A tyrosine in a loop of the target stood out at this site: in the starting model, four side chains from one helix of the binder gathered around it, and a glutamate on that helix also reached a nearby arginine. The target was the regulatory protein RecX from an unclassified Candidatus Peregrinibacteria, and the binder was a 76-residue minibinder. Every structure and every verdict on binding below was computed, and no experiment stands behind any of them.

Target sequence: MLNSYKRFGKKAKHCSGTMSEGSPNFSNSGQGQYERLMSYALFLLGIRRLTSQEMVLRLRKRLKKYGGGAENEDCENAEALAEKTAAANEEAIEKVIERLKELKYINDTEYLSDFVENRLKLKPKGVRGIKFELMKKGIKNEDIDKYFSENEIDESGIALELAERKMKSLARVPKEKQKSRLIMFLTSRGFKGQTVYDTIEKINQKKYE

Starting binder sequence: DDDDDDDDDDDDDEIKKIKKMKKKLEAILEILMKEFKKERKKKPKSNSEDSKKLEKMEEIVAKILKIRQKLWKLQL

Folding the sequences together gives this model.
Amino acid sequence: MLNSYKRFGKKAKHCSGTMSEGSPNFSNSGQGQYERLMSYALFLLGIRRLTSQEMVLRLRKRLKKYGGGAENEDCENAEALAEKTAAANEEAIEKVIERLKELKYINDTEYLSDFVENRLKLKPKGVRGIKFELMKKGIKNEDIDKYFSENEIDESGIALELAERKMKSLARVPKEKQKSRLIMFLTSRGFKGQTVYDTIEKINQKKYE
Amino acid sequence: DDDDDDDDDDDDDEIKKIKKMKKKLEAILEILMKEFKKERKKKPKSNSEDSKKLEKMEEIVAKILKIRQKLWKLQL
């Protein structure tokens, strides 16, 4: 009796005499592929956290390399078979992504906020740089723009903290060169000239307190 | 002698506590990853065993994700 695939699509069926040869689960090929793909997706998440787009790209690459039988020659046009296979692959990927979101194992909004918070702690830089990194992670521009419109980043405060830490490492630099080194450092971190200027002024004021 | 010395010692102890916590979480993560890889390698003989395998993998991944999030918060 072909019981394996019915549990995925239907709950009501059981193994008793209600199962006939005339009513098998017609999505068998999609069922087996989903389960293999889901297993691989869980493996990837065991290694590291991923965005929705990162997972989609990994699953596409997996199916392209090991995909379900598209390489077999048959009686049909190879282009038509390849197109059907690609559509089935995308449907399976969508089901996996939907399931992972239901489980809350993928959450791009949470990833975005965690990434920004973590980036600002470890290697602070201007907002433009952070946006670029988020785009490379596959986060949509509209979600990124919404985040920064709702969560204003104090670039002046960040630059000041970086400058204060940098001044400690400049203690061995001749005093006359410390200002120019600090300007170069802040500029290299992508802060605007006005922010760099204001930060230097604040550092000078603290020196005399 | 005075309270200022105690404050300096407290800062060093806090850094040591954070470092110990990170090491403990990394050890737990290593155990969970080994368990996950072992479960993934199982070859189910039936669809019932296949479903149980996926359920078990989901449980382990949930624990791994919690540990990774805690490690993210301890990076400073």
């Amino acid at each position: 009796m072909l019981n394996s695939y019915k549990r995925f699509g239907k709950k009501a069926k059981h193994c008793s005499g209600t199962m006939s040869e005339g009513s098998p689960n017609f999505s068998n090929s999609g069922q087996g592929q989903y389960e293999r793909l889901m297993s691989y997706a869980l493996f990837l998440l065991g290694i590291r956290r991923l965005t929705s787009q990162e997972m989609v790209l990994r699953l596409r690459k997996r199916l392209k390399k090991y995909g379900g039988g598209a390489e077999n020659e048959d009686c049909e046009n190879a282009e038509a078979l390849a197109e059907k296979t690609a559509a089935a692959n995308e449907e399976a990927i969508e089901k996996v992504i939907e399931r992972l979101k239901e489980l809350k194992y993928i959450n791009d909004t949470e990833y975005l906020s965690d990434f920004v918070e973590n980036r600002l702690k470890l290697k602070p830089k201007g907002v433009r740089g952070i946006k670029f990194e988020l785009m490379k992670k596959g986060i949509k521009n509209e979600d990124i723009d919404k985040y920064f419109s709702e969560n204003e980043i104090d670039e002046s405060g960040i630059a000041l903290e970086l400058a204060e830490r940098k001044m400690k490492s400049l203690a061995r630099v001749p005093k006359e060169k410390q200002k120019s080194r600090l300007i170069m450092f802040l500029t290299s971190r992508g802060f605007k000239g006005q922010t760099v200027y204001d930060t230097i002024e604040k550092i000078n004021q603290k020196k005399y307190e | 002698d005075d309270d200022d010395d105690d404050d300096d010692d407290d800062d060093d102890d806090e850094i040591k506590k954070i470092k110990k916590m990170k090491k403990k979480l990394e050890a737990i993560l290593e155990i969970l990853m080994k368990e996950f890889k072992k479960e993934r390698k199982k070859k189910p003989k039936s669809n019932s065993e296949d479903s149980k395998k996926l359920e078990k993998m989901e449980e382990i991944v949930a624990k791994i994700l919690k540990i990774r999030q805690k490690l993210w918060k301890l990076q400073l």

The tyrosine is Y105 of the target, and the arginine is R99. Binder helix 2 supplied E58, V61, A62 and L65 around Y105, with E58 also forming a salt bridge to R99. Lower on the same helix, binder R68 hydrogen-bonded to the target backbone at G46 and I47, and W72 lay against target D114 and F115. Binder helix 1 added M33 and F36, which covered target L42, F43, G46 and I47. In what follows, W72Q means that tryptophan 72 of the binder became glutamine, and each design is compared with its parent, the design then being carried forward.

Swap in R68I, and the binder was predicted to end up a weaker binder than the parent, here the starting design. R68 had hydrogen-bonded to the backbone of target G46 and I47 while lying against I47 and R48. The model could not place I68 with confidence. Isoleucine has no side-chain group able to hydrogen-bond, which probably cost the design its hold on that backbone. The parent stayed unchanged.

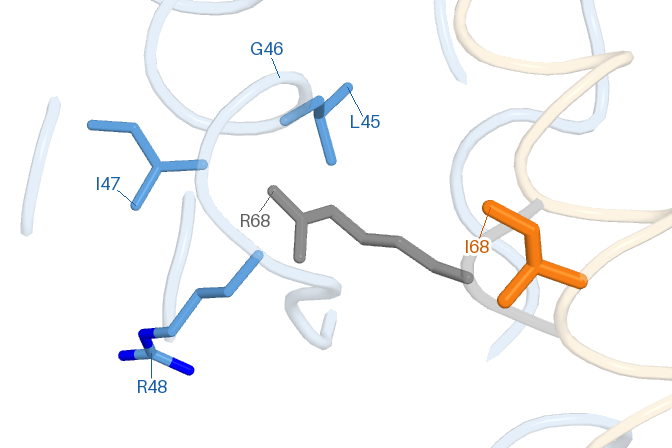
Close-up of R68I laid onto the earlier design's pose, with the old side chain gray, the new one orange and target residues L45, G46, I47 and R48 blue. Dashes in these pictures mark polar contacts in a single prediction; a bond that most other predictions lack is treated as absent in the text.

Tagged W72Q, the binder was predicted to bind the target more readily than the parent. W72 had rested on target D114 and F115. Q72 instead hydrogen-bonded to R49, lay against R49 and Y111, and made a backbone hydrogen bond to N118. The whole pose shifted, and binder I18 now met L122, Q69 met R49 and K73 met D114. A likely reason is that a polar side chain suited these polar and charged neighbors better than a large aromatic one. This design became the parent.

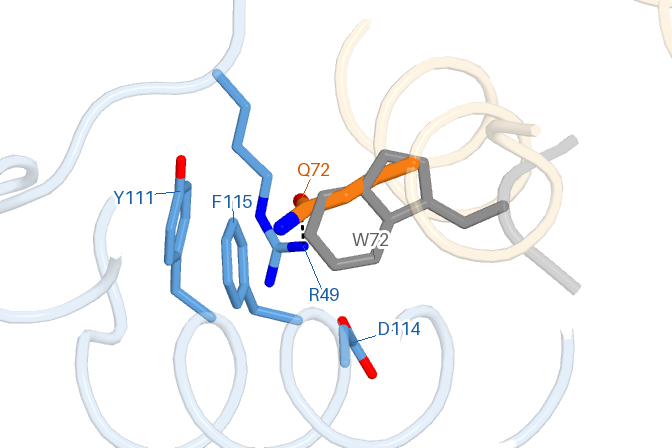
Close-up of W72Q with target residues R49, Y111, D114 and F115.

The binding outcome for K37R/K43Y, with the parent as the point of comparison, was a predicted gain. K37 sat on helix 1 and K43 in the loop between the helices, and neither had a steady contact with the target before or after the change. The only difference at the interface was a loss, as binder M57 came away from target S39. The contacts therefore do not explain the improvement, and the two substitutions were not separated. Both were carried forward in the new parent.

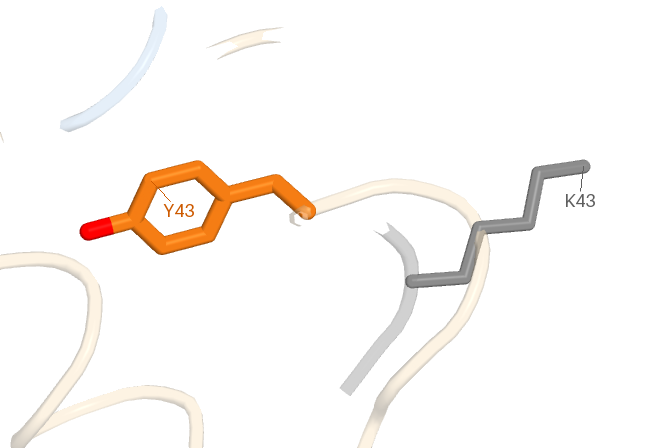
Close-up of K43Y, where no target residue is close enough to be drawn.

Swap in N47P/E59K/R68H, and the binder was predicted to end up a stronger binder than the parent. Position 47, near the start of helix 2, had no steady target contact with either residue, and position 59 only grazed Y105 both times. H68 kept everything R68 had done: the hydrogen bonds to the backbone of target G46 and I47, and the contact with I47 and R48. Nearby, M57 regained S39, and E58 reached M38 while its salt bridge to R99 returned. Histidine carries less positive charge than arginine beside target R48, which may have helped, but the three substitutions arrived together and none can claim the gain. All three went into the new parent.

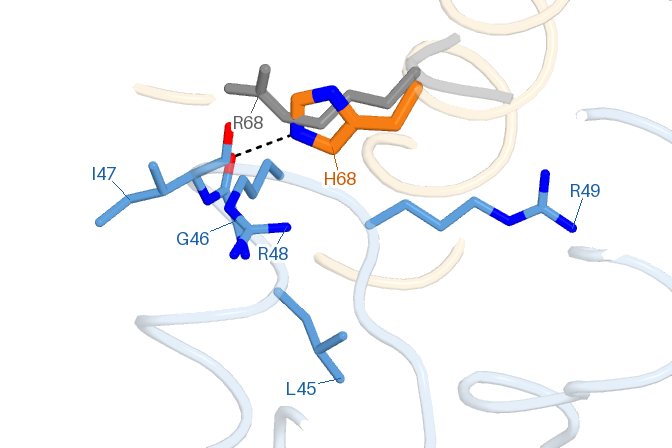
Close-up of R68H with target residues L45, G46, I47, R48 and R49.

Tagged L54I/E55R, the binder was predicted to bind the target about as before. L54 had lain against target E35, M38 and S39; I54 kept E35 and S39 but let go of M38. Position 55 had no steady target contact with either residue. Isoleucine is as greasy as leucine and close to it in size, which probably explains why so little changed. The parent was kept.

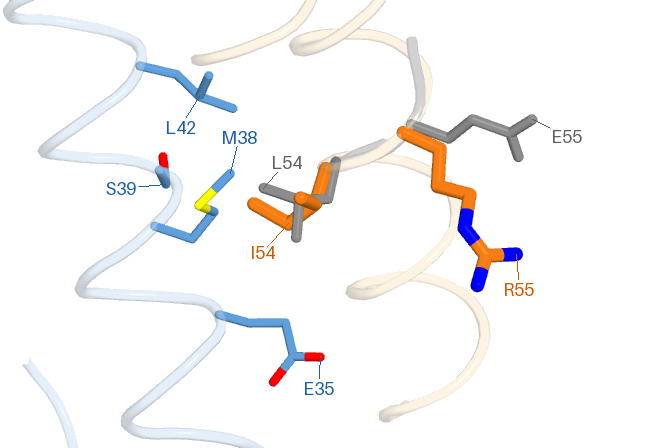
Close-up of L54I and E55R with target residues E35, M38, S39 and L42.

The binding outcome for E55R/L65M/Q75L, with the parent as the point of comparison, was a large predicted loss. The substituted positions hardly showed it: M65 still touched target L45 and Y105, and the backbone of residue 75 still hydrogen-bonded to N118. The changes lay nearby. Binder H68 traded its hydrogen bond to the I47 backbone for one to L45 and lost its contact with I47, while Q69 left R49. New hydrogen bonds from R40 to S39 and from the A62 backbone to Y105 did not make up for this. Which substitution was responsible remained open, and the parent stood.

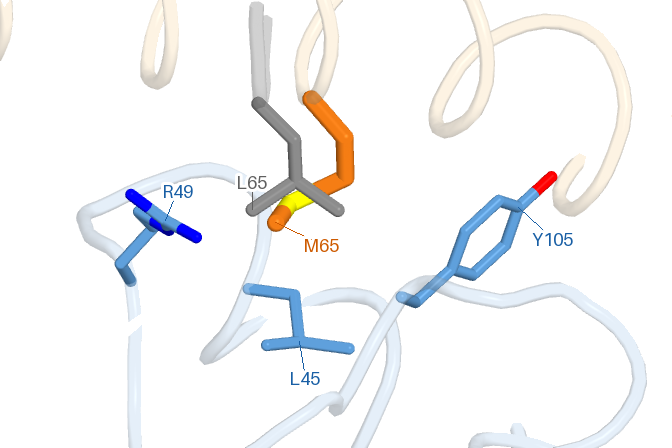
Close-up of L65M with target residues L45, R49 and Y105.

Swap in A62I/H68R, and the binder was predicted to end up a much weaker binder than the parent. I62 still met target Y105, and R68 kept the backbone hydrogen bonds to G46 and I47. Around them the fit changed: F36 moved from L42 to G46, L54 from E35 to L42, and M57 lost S39, though V61 gained L45. Isoleucine is much bulkier than alanine and may have pushed the helix off its seat, but H68R came with it, so the blame is shared. The parent was unchanged.

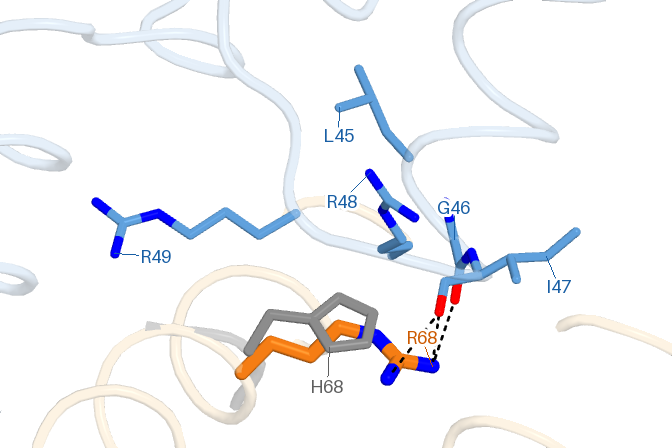
Close-up of H68R with target residues L45, G46, I47, R48 and R49.

Tagged K56M/L65M/H68R, the binder was predicted to bind the target far less readily than the parent. Position 56 had no steady target contact before or after, M65 touched L45 and Y105 as leucine had, and R68 repeated the contacts of H68. The one recorded loss was between binder E58 and target M38. That seems small beside so large a drop, so the contacts leave most of it unexplained. The parent remained in place.

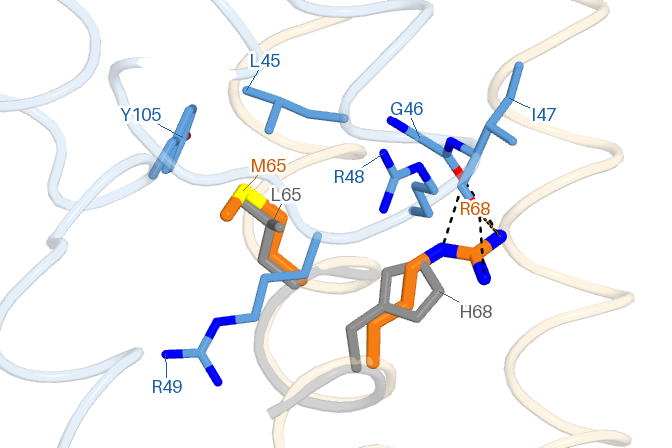
Close-up of H68R and L65M with target residues L45, G46, I47, R48, R49 and Y105.

The binding outcome for I18K/Q69V/L76K, with the parent as the point of comparison, was a large predicted loss. I18 and L76 had both covered target L122, while Q69 had lain against R49 and hydrogen-bonded to E110 and D114. None of the three replacements could be placed with confidence. The likely trouble was a mismatch of polarity: lysines facing a greasy leucine, and a valine unable to hydrogen-bond to two acids. The parent was retained.

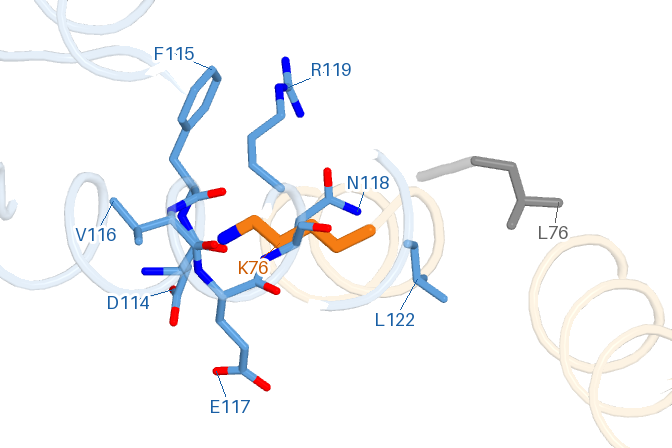
Close-up of L76K laid onto the earlier design's pose, with target residues D114, F115, V116, E117, N118, R119 and L122.

Swap in E55R, and the binder was predicted to end up binding about as well as the parent. Tested here on its own, position 55 had no steady contact with the target as glutamate or as arginine. Even a full reversal of charge made little difference, presumably because the side chain met nothing on the target. The parent carried on without it.

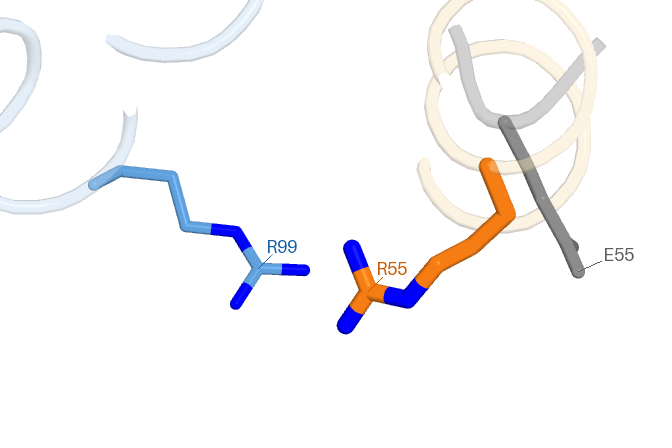
Close-up of E55R with target residue R99.

Tagged R40Y/H68R, the binder was predicted to bind the target less readily than the parent. R40 had lain against target F43. Y40 did more locally, touching the target's S39, Y40 and F43 and hydrogen-bonding to its R62. R68 kept its backbone hydrogen bonds but lost R48. The pose shifted, and despite new contacts from M33, F36 and M57, the binder lost I18 on L122, L54 on S39 and E58 on M38. The new tyrosine contacts may have come at the expense of the rest of the interface. The parent was not replaced.

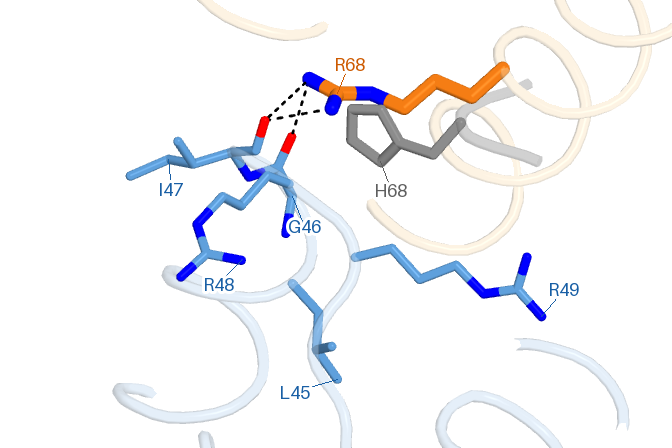
Close-up of H68R with target residues L45, G46, I47, R48 and R49.

The binding outcome for L65Q/H68R/K73D, with the parent as the point of comparison, was a large predicted loss. L65 had covered target L45 and Y105, and K73 had formed a salt bridge with D114 as well as a backbone hydrogen bond to N118. No confident placement emerged for any of the three new residues. D73 would have set a negative charge against the negative D114, a probable contributor, though the other two substitutions cannot be excluded. The parent held.

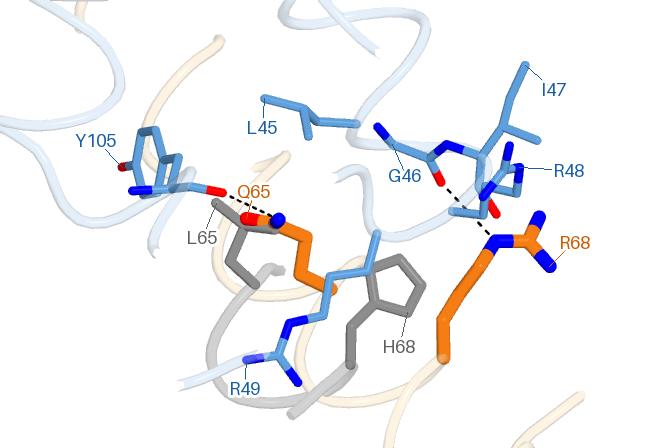
Close-up of H68R and L65Q with target residues L45, G46, I47, R48, R49 and Y105.

Swap in Q69H/Q75G, and the binder was predicted to end up a much weaker binder than the parent. Q69 had hydrogen-bonded to target E110 and D114 and lain against R49; H69 only brushed all three. G75 lost the backbone hydrogen bond to N118. Elsewhere I18 left L122, M57 left L42 and K73 no longer lay against D114, while R40 gained a hydrogen bond to S39. Losing the polar contacts of Q69 was a plausible cause, but the glycine was never tested apart from it. The parent stayed.

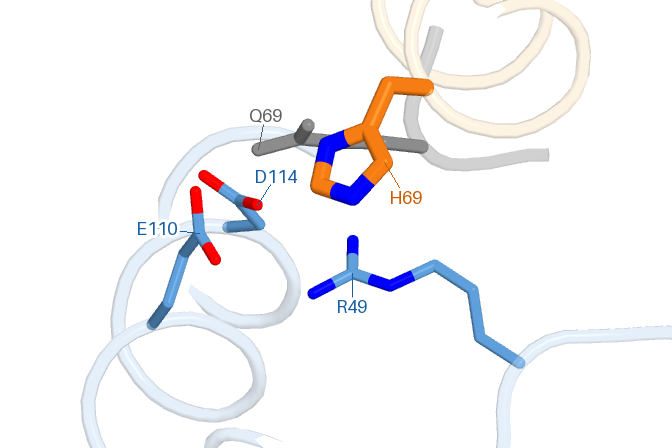
Close-up of Q69H with target residues R49, E110 and D114.

Tagged F36Y/Y43S/L54I, the binder was predicted to bind the target far less readily than the parent. F36 had pressed against target L42 and F43, where Y36 made only glancing contact. Y43 had brushed N25, and S43 touched nothing steadily. I54 lost its contacts altogether as the pose shifted, and M57 and E58 lost ground too. Since L54I had been tolerated alongside E55R, suspicion falls more on the other two; a polar hydroxyl added beside greasy L42 and F43 may have hurt. The parent was kept.

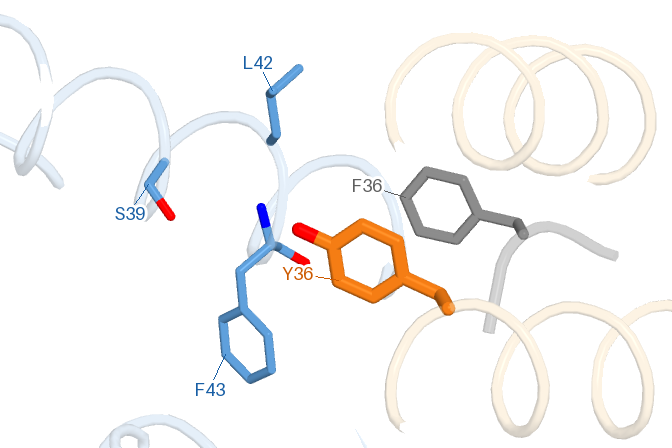
Close-up of F36Y with target residues S39, L42 and F43.

The binding outcome for E58P/V61T, with the parent as the point of comparison, was a large predicted loss. E58 had touched target M38, L42, L103 and Y105, formed a salt bridge with R99 and made a backbone hydrogen bond to Y105; V61 had covered L42 and Y105. Neither replacement could be placed confidently. Proline has no charge to offer R99 and tends to break a helix when set within one, so it was a likely culprit, though V61T was not tested alone. The parent was unaltered.

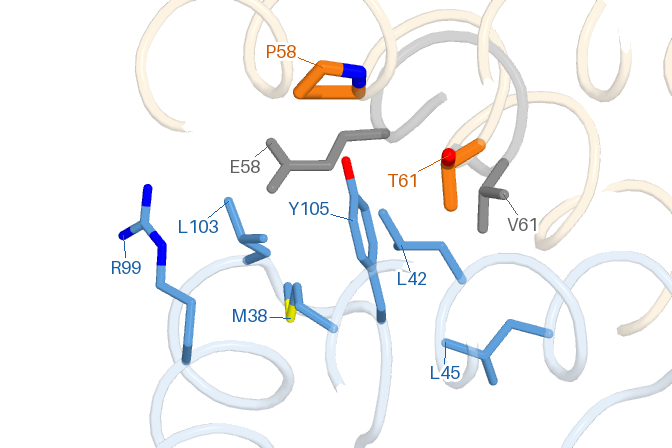
Close-up of E58P and V61T with target residues M38, L42, L45, R99, L103 and Y105.

Swap in D11S/I64R, and the binder was predicted to end up a much weaker binder than the parent. D11 had made slight contact with target R165, and S11 made none. R64 still lay against G46 and even hydrogen-bonded to its backbone, yet M33 moved from G46 to F43, and L54 lost E35 and S39. A long, charged side chain in place of a greasy one may have disturbed its neighbors, but the pair was not separated. The parent stood.

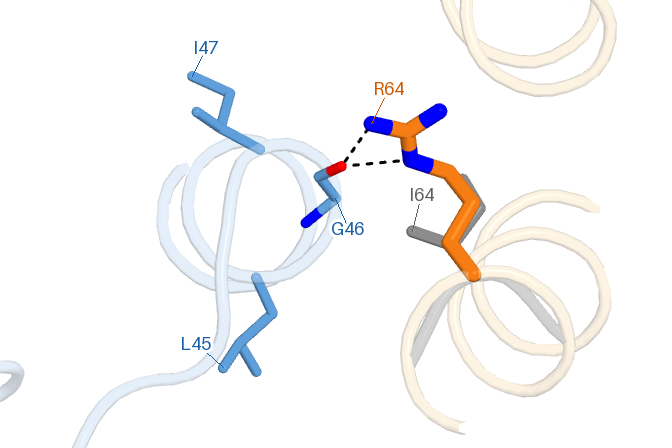
Close-up of I64R with target residues L45, G46 and I47.

The best design overall was therefore the one that joined W72Q, K37R/K43Y and N47P/E59K/R68H, and it was predicted to bind far better than the starting design.

Final binder sequence: DDDDDDDDDDDDDEIKKIKKMKKKLEAILEILMKEFRKERKKYPKSPSEDSKKLEKMEKIVAKILKIHQKLQKLQL

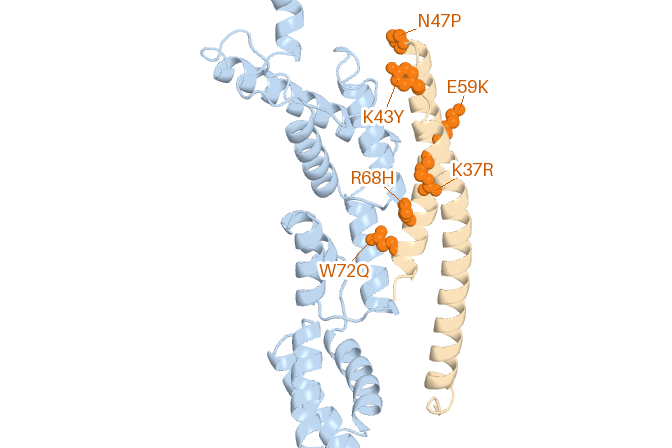
The whole final complex, with the target pale blue, the binder pale orange and the side chains that differ from the start shown as orange spheres.

For this target, the predictions favored a binder whose second helix carried most of the interface. Around target Y105, L42 and R99, they favored an acid at 58 to pair with R99, and greasy side chains at 61 and 65. Every change tried at 58, 61 or 65 came out much worse, though always in company. Alanine at 62 is the safer choice, since the one larger residue tried there fell in a losing pair.

Position 68 needs a side chain that can hydrogen-bond to the backbone of target G46 and I47. Isoleucine alone was predicted to be worse. Histidine and arginine both made those bonds; histidine belonged to the best design, and every return to arginine lost, but never by itself. Toward the end of the helix, the polar and charged patch of R49, E110, D114 and N118 favored glutamine at 72, the one substitution there tested alone, and probably glutamine at 69 and a positive charge at 73.

Greasy residues look right at 18 and 76 against L122, at 36 against L42 and F43, and at 64 against G46. At 54, isoleucine did about as well as leucine in one setting. Position 55 is free to vary, at least between glutamate and arginine. What to avoid, on these predictions, is a proline at 58, lysines facing L122, an acid facing D114, and the assumption that a substitution which keeps its own contacts is harmless: several designs kept them and were still predicted to bind much worse.